Scientist: The target is a terminase from Negativicutes, possibly just one domain of it: MANELTKEEKAQEVYAKQQEYVETLIADGTLPKIRMITRKQRKALDKANLNYLKLPITDKRNPFAVQEDCYDWILDTVYKEHDFSNLPNNVCLVFARMTFASTYQDELAEKN

The starting antibody Fv, with its heavy chain (HC) and light chain (LC) each numbered sequentially, is: VH: QVQLVQSGGGLVKPGGSLRLSCAASGFDFSIRQMSWIRQAPGKGLEWVSDISGDGSSTEYADFVKGRLTISRDNVKNSMYLHMNSLRVEDTAVYYCARGKYHLSVWGQGTLVTVSA VL: EIVMTQSPGTLSLSPGETATLSCRASQMISSDYLAWYQQRRGQAPRLLIYGADSRATDTPDRFRGSGSGTDFILTISRLEPEDFAVYYCQYKEKKIITFGQGTKLEIK

Co-folded model of the target and the binder:
Amino acid sequence: MANELTKEEKAQEVYAKQQEYVETLIADGTLPKIRMITRKQRKALDKANLNYLKLPITDKRNPFAVQEDCYDWILDTVYKEHDFSNLPNNVCLVFARMTFASTYQDELAEKN
Amino acid sequence: QVQLVQSGGGLVKPGGSLRLSCAASGFDFSIRQMSWIRQAPGKGLEWVSDISGDGSSTEYADFVKGRLTISRDNVKNSMYLHMNSLRVEDTAVYYCARGKYHLSVWGQGTLVTVSA
Amino acid sequence: EIVMTQSPGTLSLSPGETATLSCRASQMISSDYLAWYQQRRGQAPRLLIYGADSRATDTPDRFRGSGSGTDFILTISRLEPEDFAVYYCQYKEKKIITFGQGTKLEIK
């Protein structure tokens, strides 16, 4: 290998390793299996303006903060019976991201 | 590499004591629940005890309460089973395993023989 | 107390065949807490299936878990020589881990 990885390639490797680690926590039951966000929950997410794929032009919030709020909403709503308090925050956010991605996979990947 | 390496065990007379050890590597030990499972010769798997990642919660099967004590040292990445007042029926291979609901990684097993 | 009962006790088949192993709970249980393990002779058990139907990382896709309620099935297609082993189902919901008594899959 003559060349170093680009920024984008390094970021993808980091995400893949984080996801792989979270999958081991799902496999042993430390985390629940990934759930799909229900139709009712998707509408609630949209009404709260926390769906960062569908923000209105007039939204002036920091995009990073909206994304984290979306993930916190997922943890609190989709997995409301689960206690995340003893897990590292980055693990919880990756898990929420995996939940968001599983629900919006077709919308994210479809028709690039 | 994710690994659980066991040590301890051996031959002991009834009423005797042993300490089994399980050394973990390749993962964040302090957040993972750990278990002891045993298997008598020619028999099936039997749960013995669990300990939470931070060590604050322990559970025991009814048949072993009061005689066996689970503990962990998250600095040394190790779990222990302290065995006292051993009986012949405690003769088994003892496994350590990682997991909360499903035991995803297992040690190689340690034979404990309790014989007069 | 929940009892996990496996059947058959022993299953004799040849490589290439399909094995169907049964695990029955004494009352209804959540699929989320059911797992299957393989134990080859002289080795530690290994997790095959968790949550009734999800394969563990190293589990070949010829292993398939299914079922709900009280009845759970492990199907092993196109049996290979290394698949002849003992299989255990396991349930845990709260504090107690319960194993089935095992099914021995032996070469005919």

Colleague: Nothing here is measured in a lab: the structures are predicted, and each effect is judged by the prediction model's interface score.

Scientist: The first round changes Y to I at LC position 33, in CDR-L1, where the tyrosine has no steady target contact. What happens?

Colleague: The variant is superior by the score and becomes the running best. I33 rests against target H82, so a compact hydrophobic residue probably fits better here. HC K100 gains hydrogen bonds to the target backbone at G29 and D83, while HC R32 lets go of target T24 and L25.

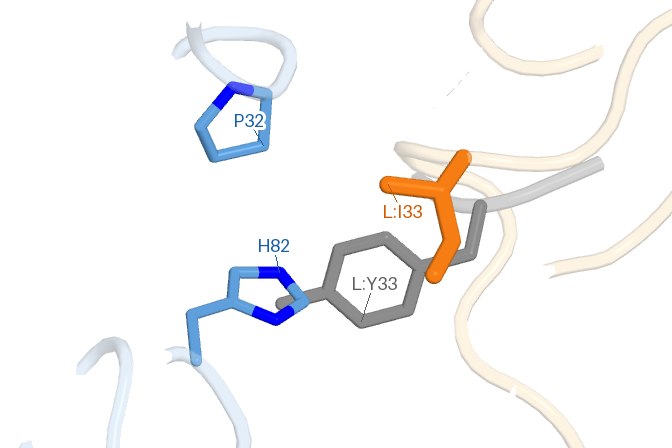
LC Y to I at position 33 near target P32 and H82, with the old side chain gray, the new one orange and target residues blue. Dashes in these pictures mark polar contacts in a single prediction; the discussion ignores those that don't recur across predictions.

Scientist: Next come R to Y at HC position 32, in CDR-H1, and I back to Y at LC position 33. The arginine forms a salt bridge with target D28, and the isoleucine touches H82.

Colleague: That pair is far inferior by the score. HC Y32 hydrogen-bonds to D28 and LC Y33 to target R35 and E81, but HC K100 loses its bond to D83. Undoing the earlier gain may be the cost, though neither mutation is isolated.

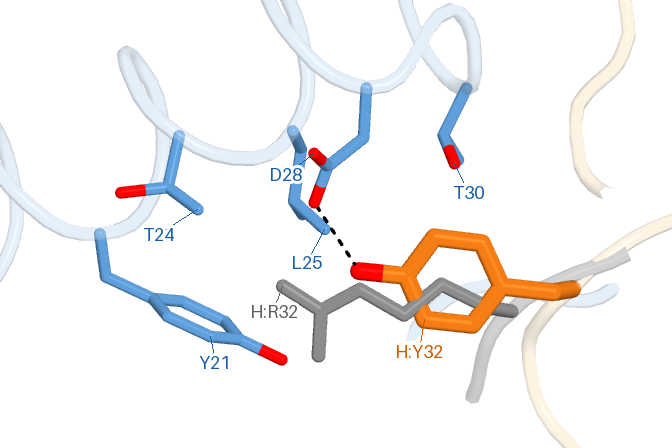
HC R to Y at position 32, with target T24, L25, D28 and T30.

Scientist: What about Y to L at HC position 101, in CDR-H3, with Y to E at LC framework position 50? Y101 lies against target T30, L31, P32 and H82, and Y50 against I26 and A27.

Colleague: By the score it is far inferior, and the model cannot place the antibody reliably. Leucine offers less surface than a ring, and glutamate puts charge against a nonpolar patch. Either could be responsible.

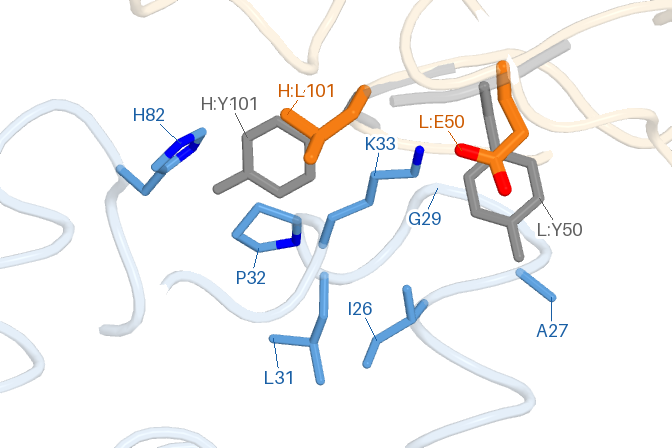
HC Y to L at position 101 and LC Y to E at position 50, with target I26, A27, L31, P32 and H82.

Scientist: Now R to Y at HC position 32 returns, alongside Y to F at HC position 101. The old residues meet target D28 and the T30 to P32 loop plus H82, respectively.

Colleague: This combination is superior by the score, and both mutations carry forward. Y32 lies against D28 and hydrogen-bonds to it, while F101 keeps the tyrosine's contacts. LC D32 gains contacts with target P32 and K33, and LC K95 a salt bridge with D83. Shedding a hydroxyl may suit the fairly nonpolar site around F101, but I can't divide the credit.

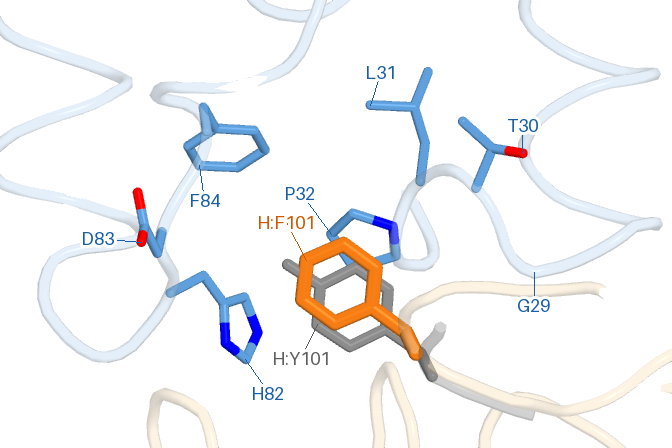
HC Y to F at position 101, with target T30, L31, P32 and H82.

Scientist: On the LC, take D to F at position 32 and D to E at position 53, in CDR-L2. D32 forms a salt bridge with target R35 and touches P32, K33 and H82. D53 pairs with K33.

Colleague: The result is far inferior by the score, with no dependable binding arrangement. Phenylalanine cannot replace the charge pairing with R35, which seems the likelier problem, although the longer glutamate could also fit poorly.

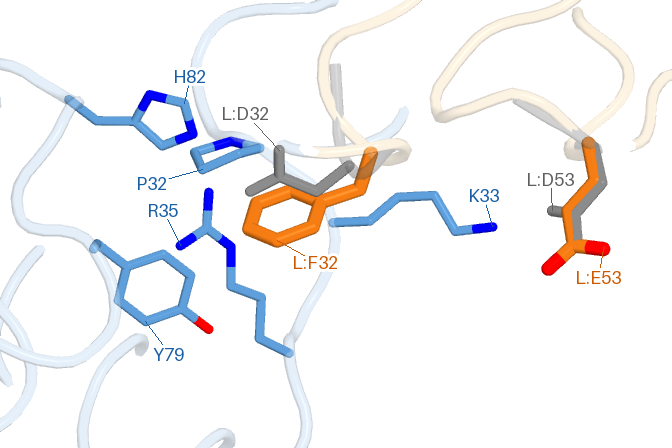
LC D to F at position 32 and D to E at position 53, with target K33, R35 and H82.

Scientist: In CDR-H3, how about R to F at position 98 and G to L at position 99? Both graze target D28, and the glycine also brushes G29.

Colleague: Far inferior by the score, and the docking becomes uncertain. Such light contacts don't explain that. The mutations may crowd or reshape the loop.

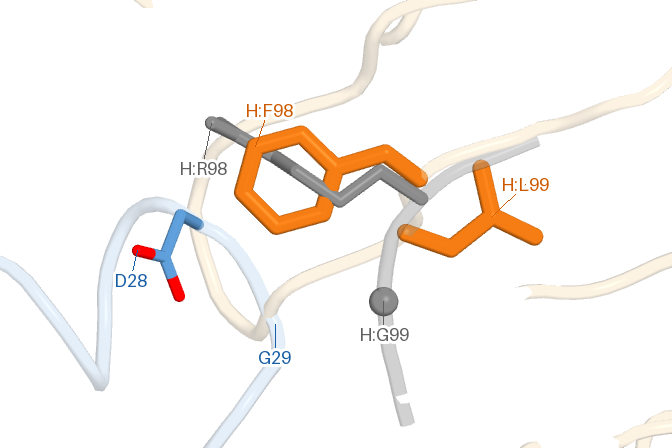
HC R to F at position 98 and G to L at position 99, with target D28 and G29.

Scientist: The next round has Y to K at HC position 32 and S to G at HC position 52, in CDR-H2. The tyrosine bonds to target D28, and the serine leans on N86.

Colleague: It comes out inferior by the score. K32 makes a salt bridge with D28 and a hydrogen bond to target T30, but G52 hardly reaches N86, and LC K95 loses D83. The new charge pair apparently doesn't make up for the lost packing.

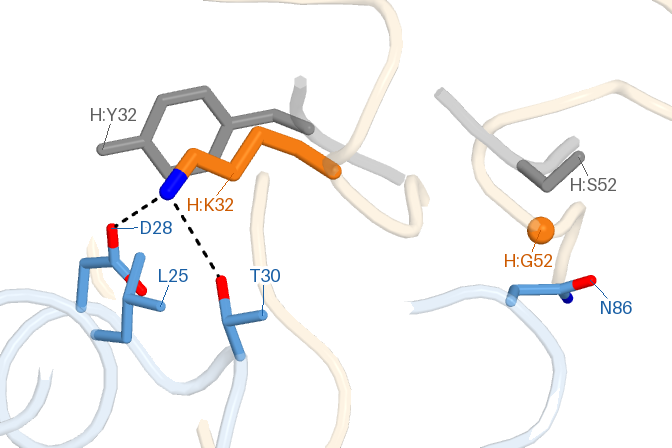
HC Y to K at position 32 and S to G at position 52, with target D28, T30 and N86.

Scientist: And F to A at HC position 101 alone? Its ring touches target T30, L31, P32 and H82, and its backbone bonds to G29.

Colleague: Alanine is far inferior by the score, leaving the model unsure where the antibody sits. The ring spans two target loops and probably anchors the interface, which a methyl group cannot do.

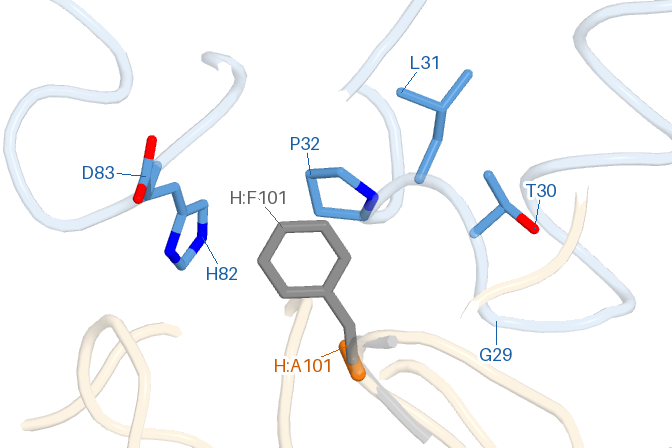
HC F to A at position 101, with target T30, L31, P32 and H82.

Scientist: Consider H to F at HC position 102 with I to T at LC position 97, in CDR-L3. The histidine hydrogen-bonds to the target backbone at A27 and G29. The isoleucine has no lasting contact.

Colleague: The score rates this far inferior. The antibody shifts, F102 touches only G29, and T97 stays off the target. Histidine's ring nitrogens can bond to backbone exposed at the end of the target helix, and phenylalanine has none. That is a plausible cause, though T97 could act indirectly.

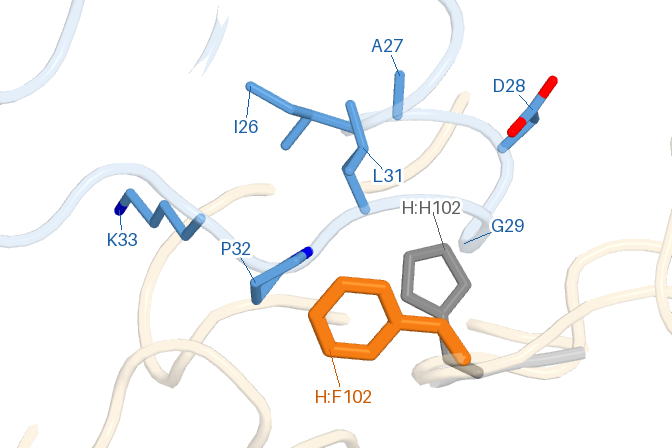
HC H to F at position 102, with target A27, D28 and G29.

Scientist: What of S to T at HC position 52 with K to L at HC position 100? The serine contacts target N86. The lysine touches T30 and bonds to the backbone at G29 and D83.

Colleague: Together they are inferior by the score. T52 still meets N86, and L100 trades the D83 bond for contact with target L87. These contacts don't reveal which mutation hurts.

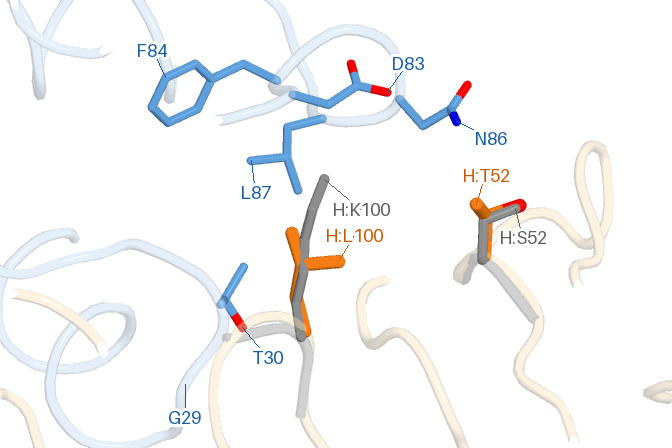
HC S to T at position 52 and K to L at position 100, with target T30, D83, N86 and L87.

Scientist: Suppose G to L at HC position 99 comes by itself, replacing the glycine that skims target D28 and G29.

Colleague: Again the variant is far inferior by the score, without a trustworthy placement. This mutation alone is therefore enough to do the damage. The loop likely needs glycine's small size or backbone freedom.

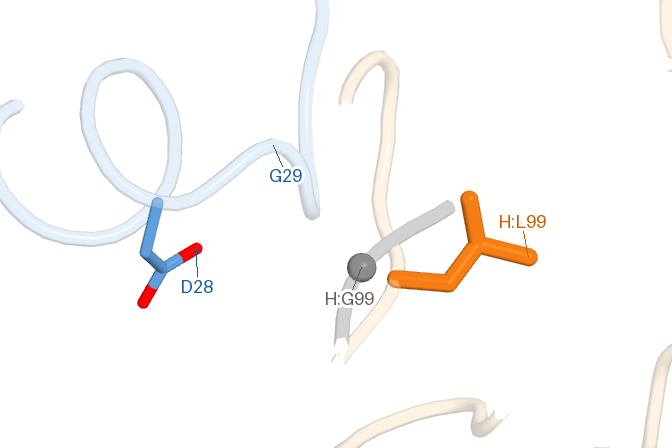
HC G to L at position 99, with target D28 and G29.

Scientist: Then I to M at HC position 31, in CDR-H1, where the isoleucine only brushes target Y21?

Colleague: The score is essentially unchanged, and the running best stays. Methionine brushes Y21 too, suggesting a tolerant edge position. The salt bridge from LC K95 to target D83 disappears, so it may matter little by itself.

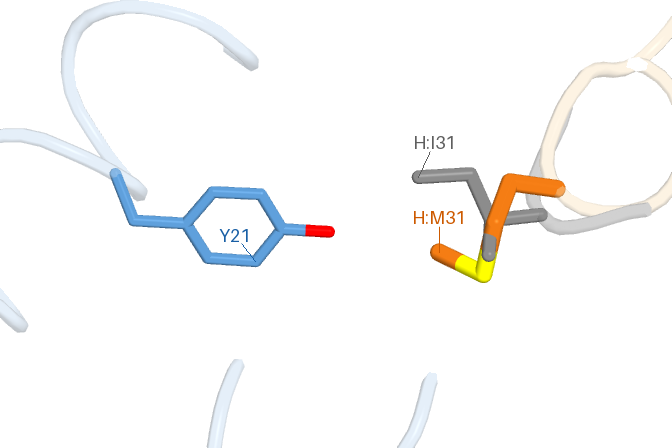
HC I to M at position 31, with target Y21.

Scientist: How does K to Y at HC position 100 fare, given the lysine's contacts with target G29, T30 and D83?

Colleague: It is about level by the score and isn't kept. Tyrosine preserves all those contacts, so positive charge seems unnecessary here. The bond to G29 uses the binder's backbone, which both residues supply.

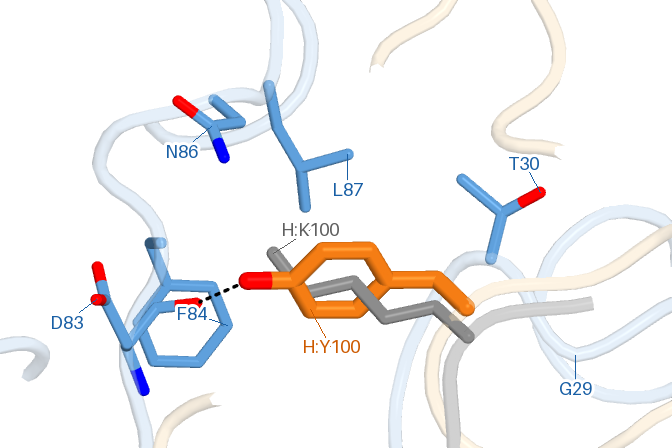
HC K to Y at position 100, with target G29, T30 and D83.

Scientist: Now F back to Y at HC position 101, with S to A at LC position 54, in CDR-L2. The ring sits against target T30 to P32 and H82, and the serine hydrogen-bonds to K33.

Colleague: This one is far inferior by the score. Y101 keeps the ring's contacts, but A54 loses K33, HC S52 leaves N86, and LC K95 leaves D83. Removing the serine's hydroxyl, adding one to the ring, or both could be to blame.

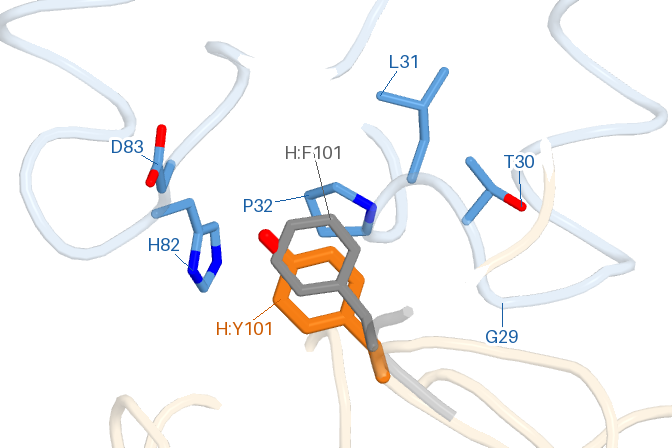
HC F to Y at position 101, with target T30, L31, P32 and H82.

Scientist: Take K to L at HC position 100 again, with S to T at LC position 30, in CDR-L1. The lysine meets target G29, T30 and D83, and the serine hydrogen-bonds to R35 and E81.

Colleague: The pair is superior by the score and becomes the running best. LC T30 keeps the R35 bond and nestles against R35 and E81, probably helped by its extra methyl. L100 reaches target L87, and HC F101 gains F84. Since L100 also appears in an inferior pair, its partner mutation seems to matter, and it can't take the credit alone.

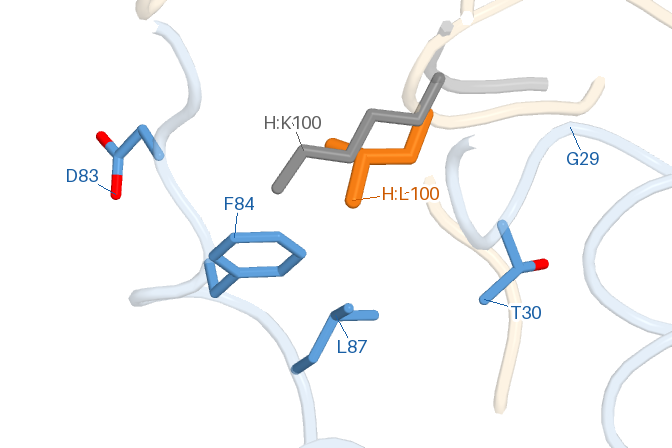
HC K to L at position 100, with target T30, F84 and L87.

Scientist: On the LC, what about I to R at position 33 and Y to N at position 91, in CDR-L3? The isoleucine contacts target P32 and H82, and the tyrosine grazes E81 and H82.

Colleague: By the score that is far inferior, and no reliable complex emerges. Arginine may be too long and charged for the spot beside P32, and losing the tyrosine may remove support for the binding loops.

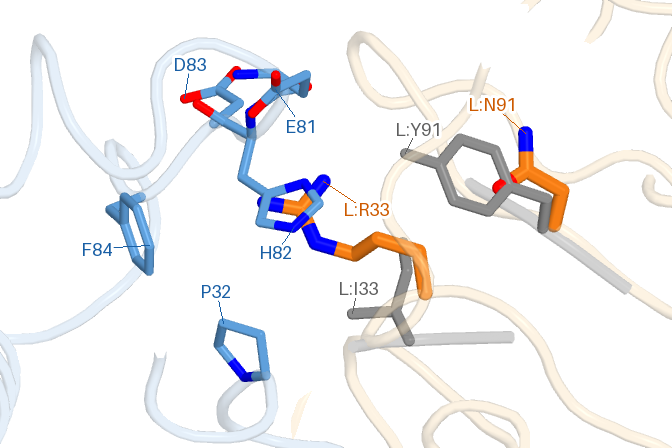
LC I to R at position 33 and Y to N at position 91, with target P32, E81 and H82.

Scientist: Which design is best overall?

Colleague: The one with HC Y32, L100 and F101 and LC T30 and I33. It is far superior to the start by the score, with a confidently predicted interface, though real binding is unknown.

Its sequence is: VH: QVQLVQSGGGLVKPGGSLRLSCAASGFDFSIYQMSWIRQAPGKGLEWVSDISGDGSSTEYADFVKGRLTISRDNVKNSMYLHMNSLRVEDTAVYYCARGLFHLSVWGQGTLVTVSA VL: EIVMTQSPGTLSLSPGETATLSCRASQMITSDILAWYQQRRGQAPRLLIYGADSRATDTPDRFRGSGSGTDFILTISRLEPEDFAVYYCQYKEKKIITFGQGTKLEIK

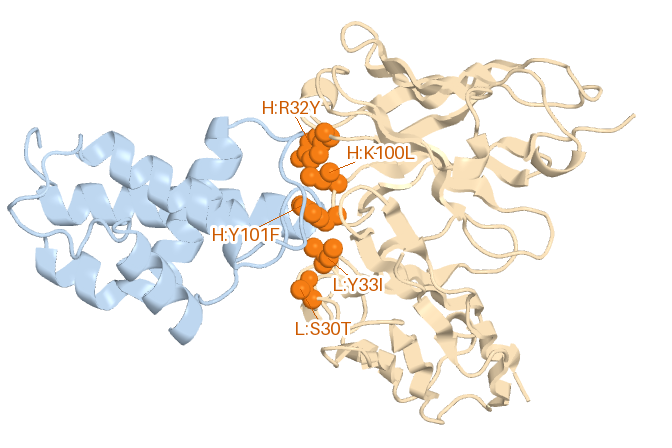
The final complex, with the target pale blue, the binder pale orange and side chains that differ from the start as orange spheres.

Scientist: So what does this target want from a binder?

Colleague: The predictions favor a hydrophobic center between its two loops: phenylalanine at HC 101 against target L31, P32, H82 and F84, with a compact nonpolar residue at LC 33. HC 100 is more permissive, with leucine reaching L87.

Around that center they favor polar partners. HC Y32 bonds to target D28, and HC H102 to the backbone at the helix end. LC D32 and T30 meet R35, LC D53 and S54 meet K33, and LC Y50 covers I26 and A27. Much of this evidence comes from paired mutations, so individual contributions are uncertain.

The clearest things to avoid are bulk in place of HC G99 and removing the ring at HC 101. More tentatively, avoid charge at LC 33 or 50, and nonpolar replacements for HC H102, LC D32 or LC S54.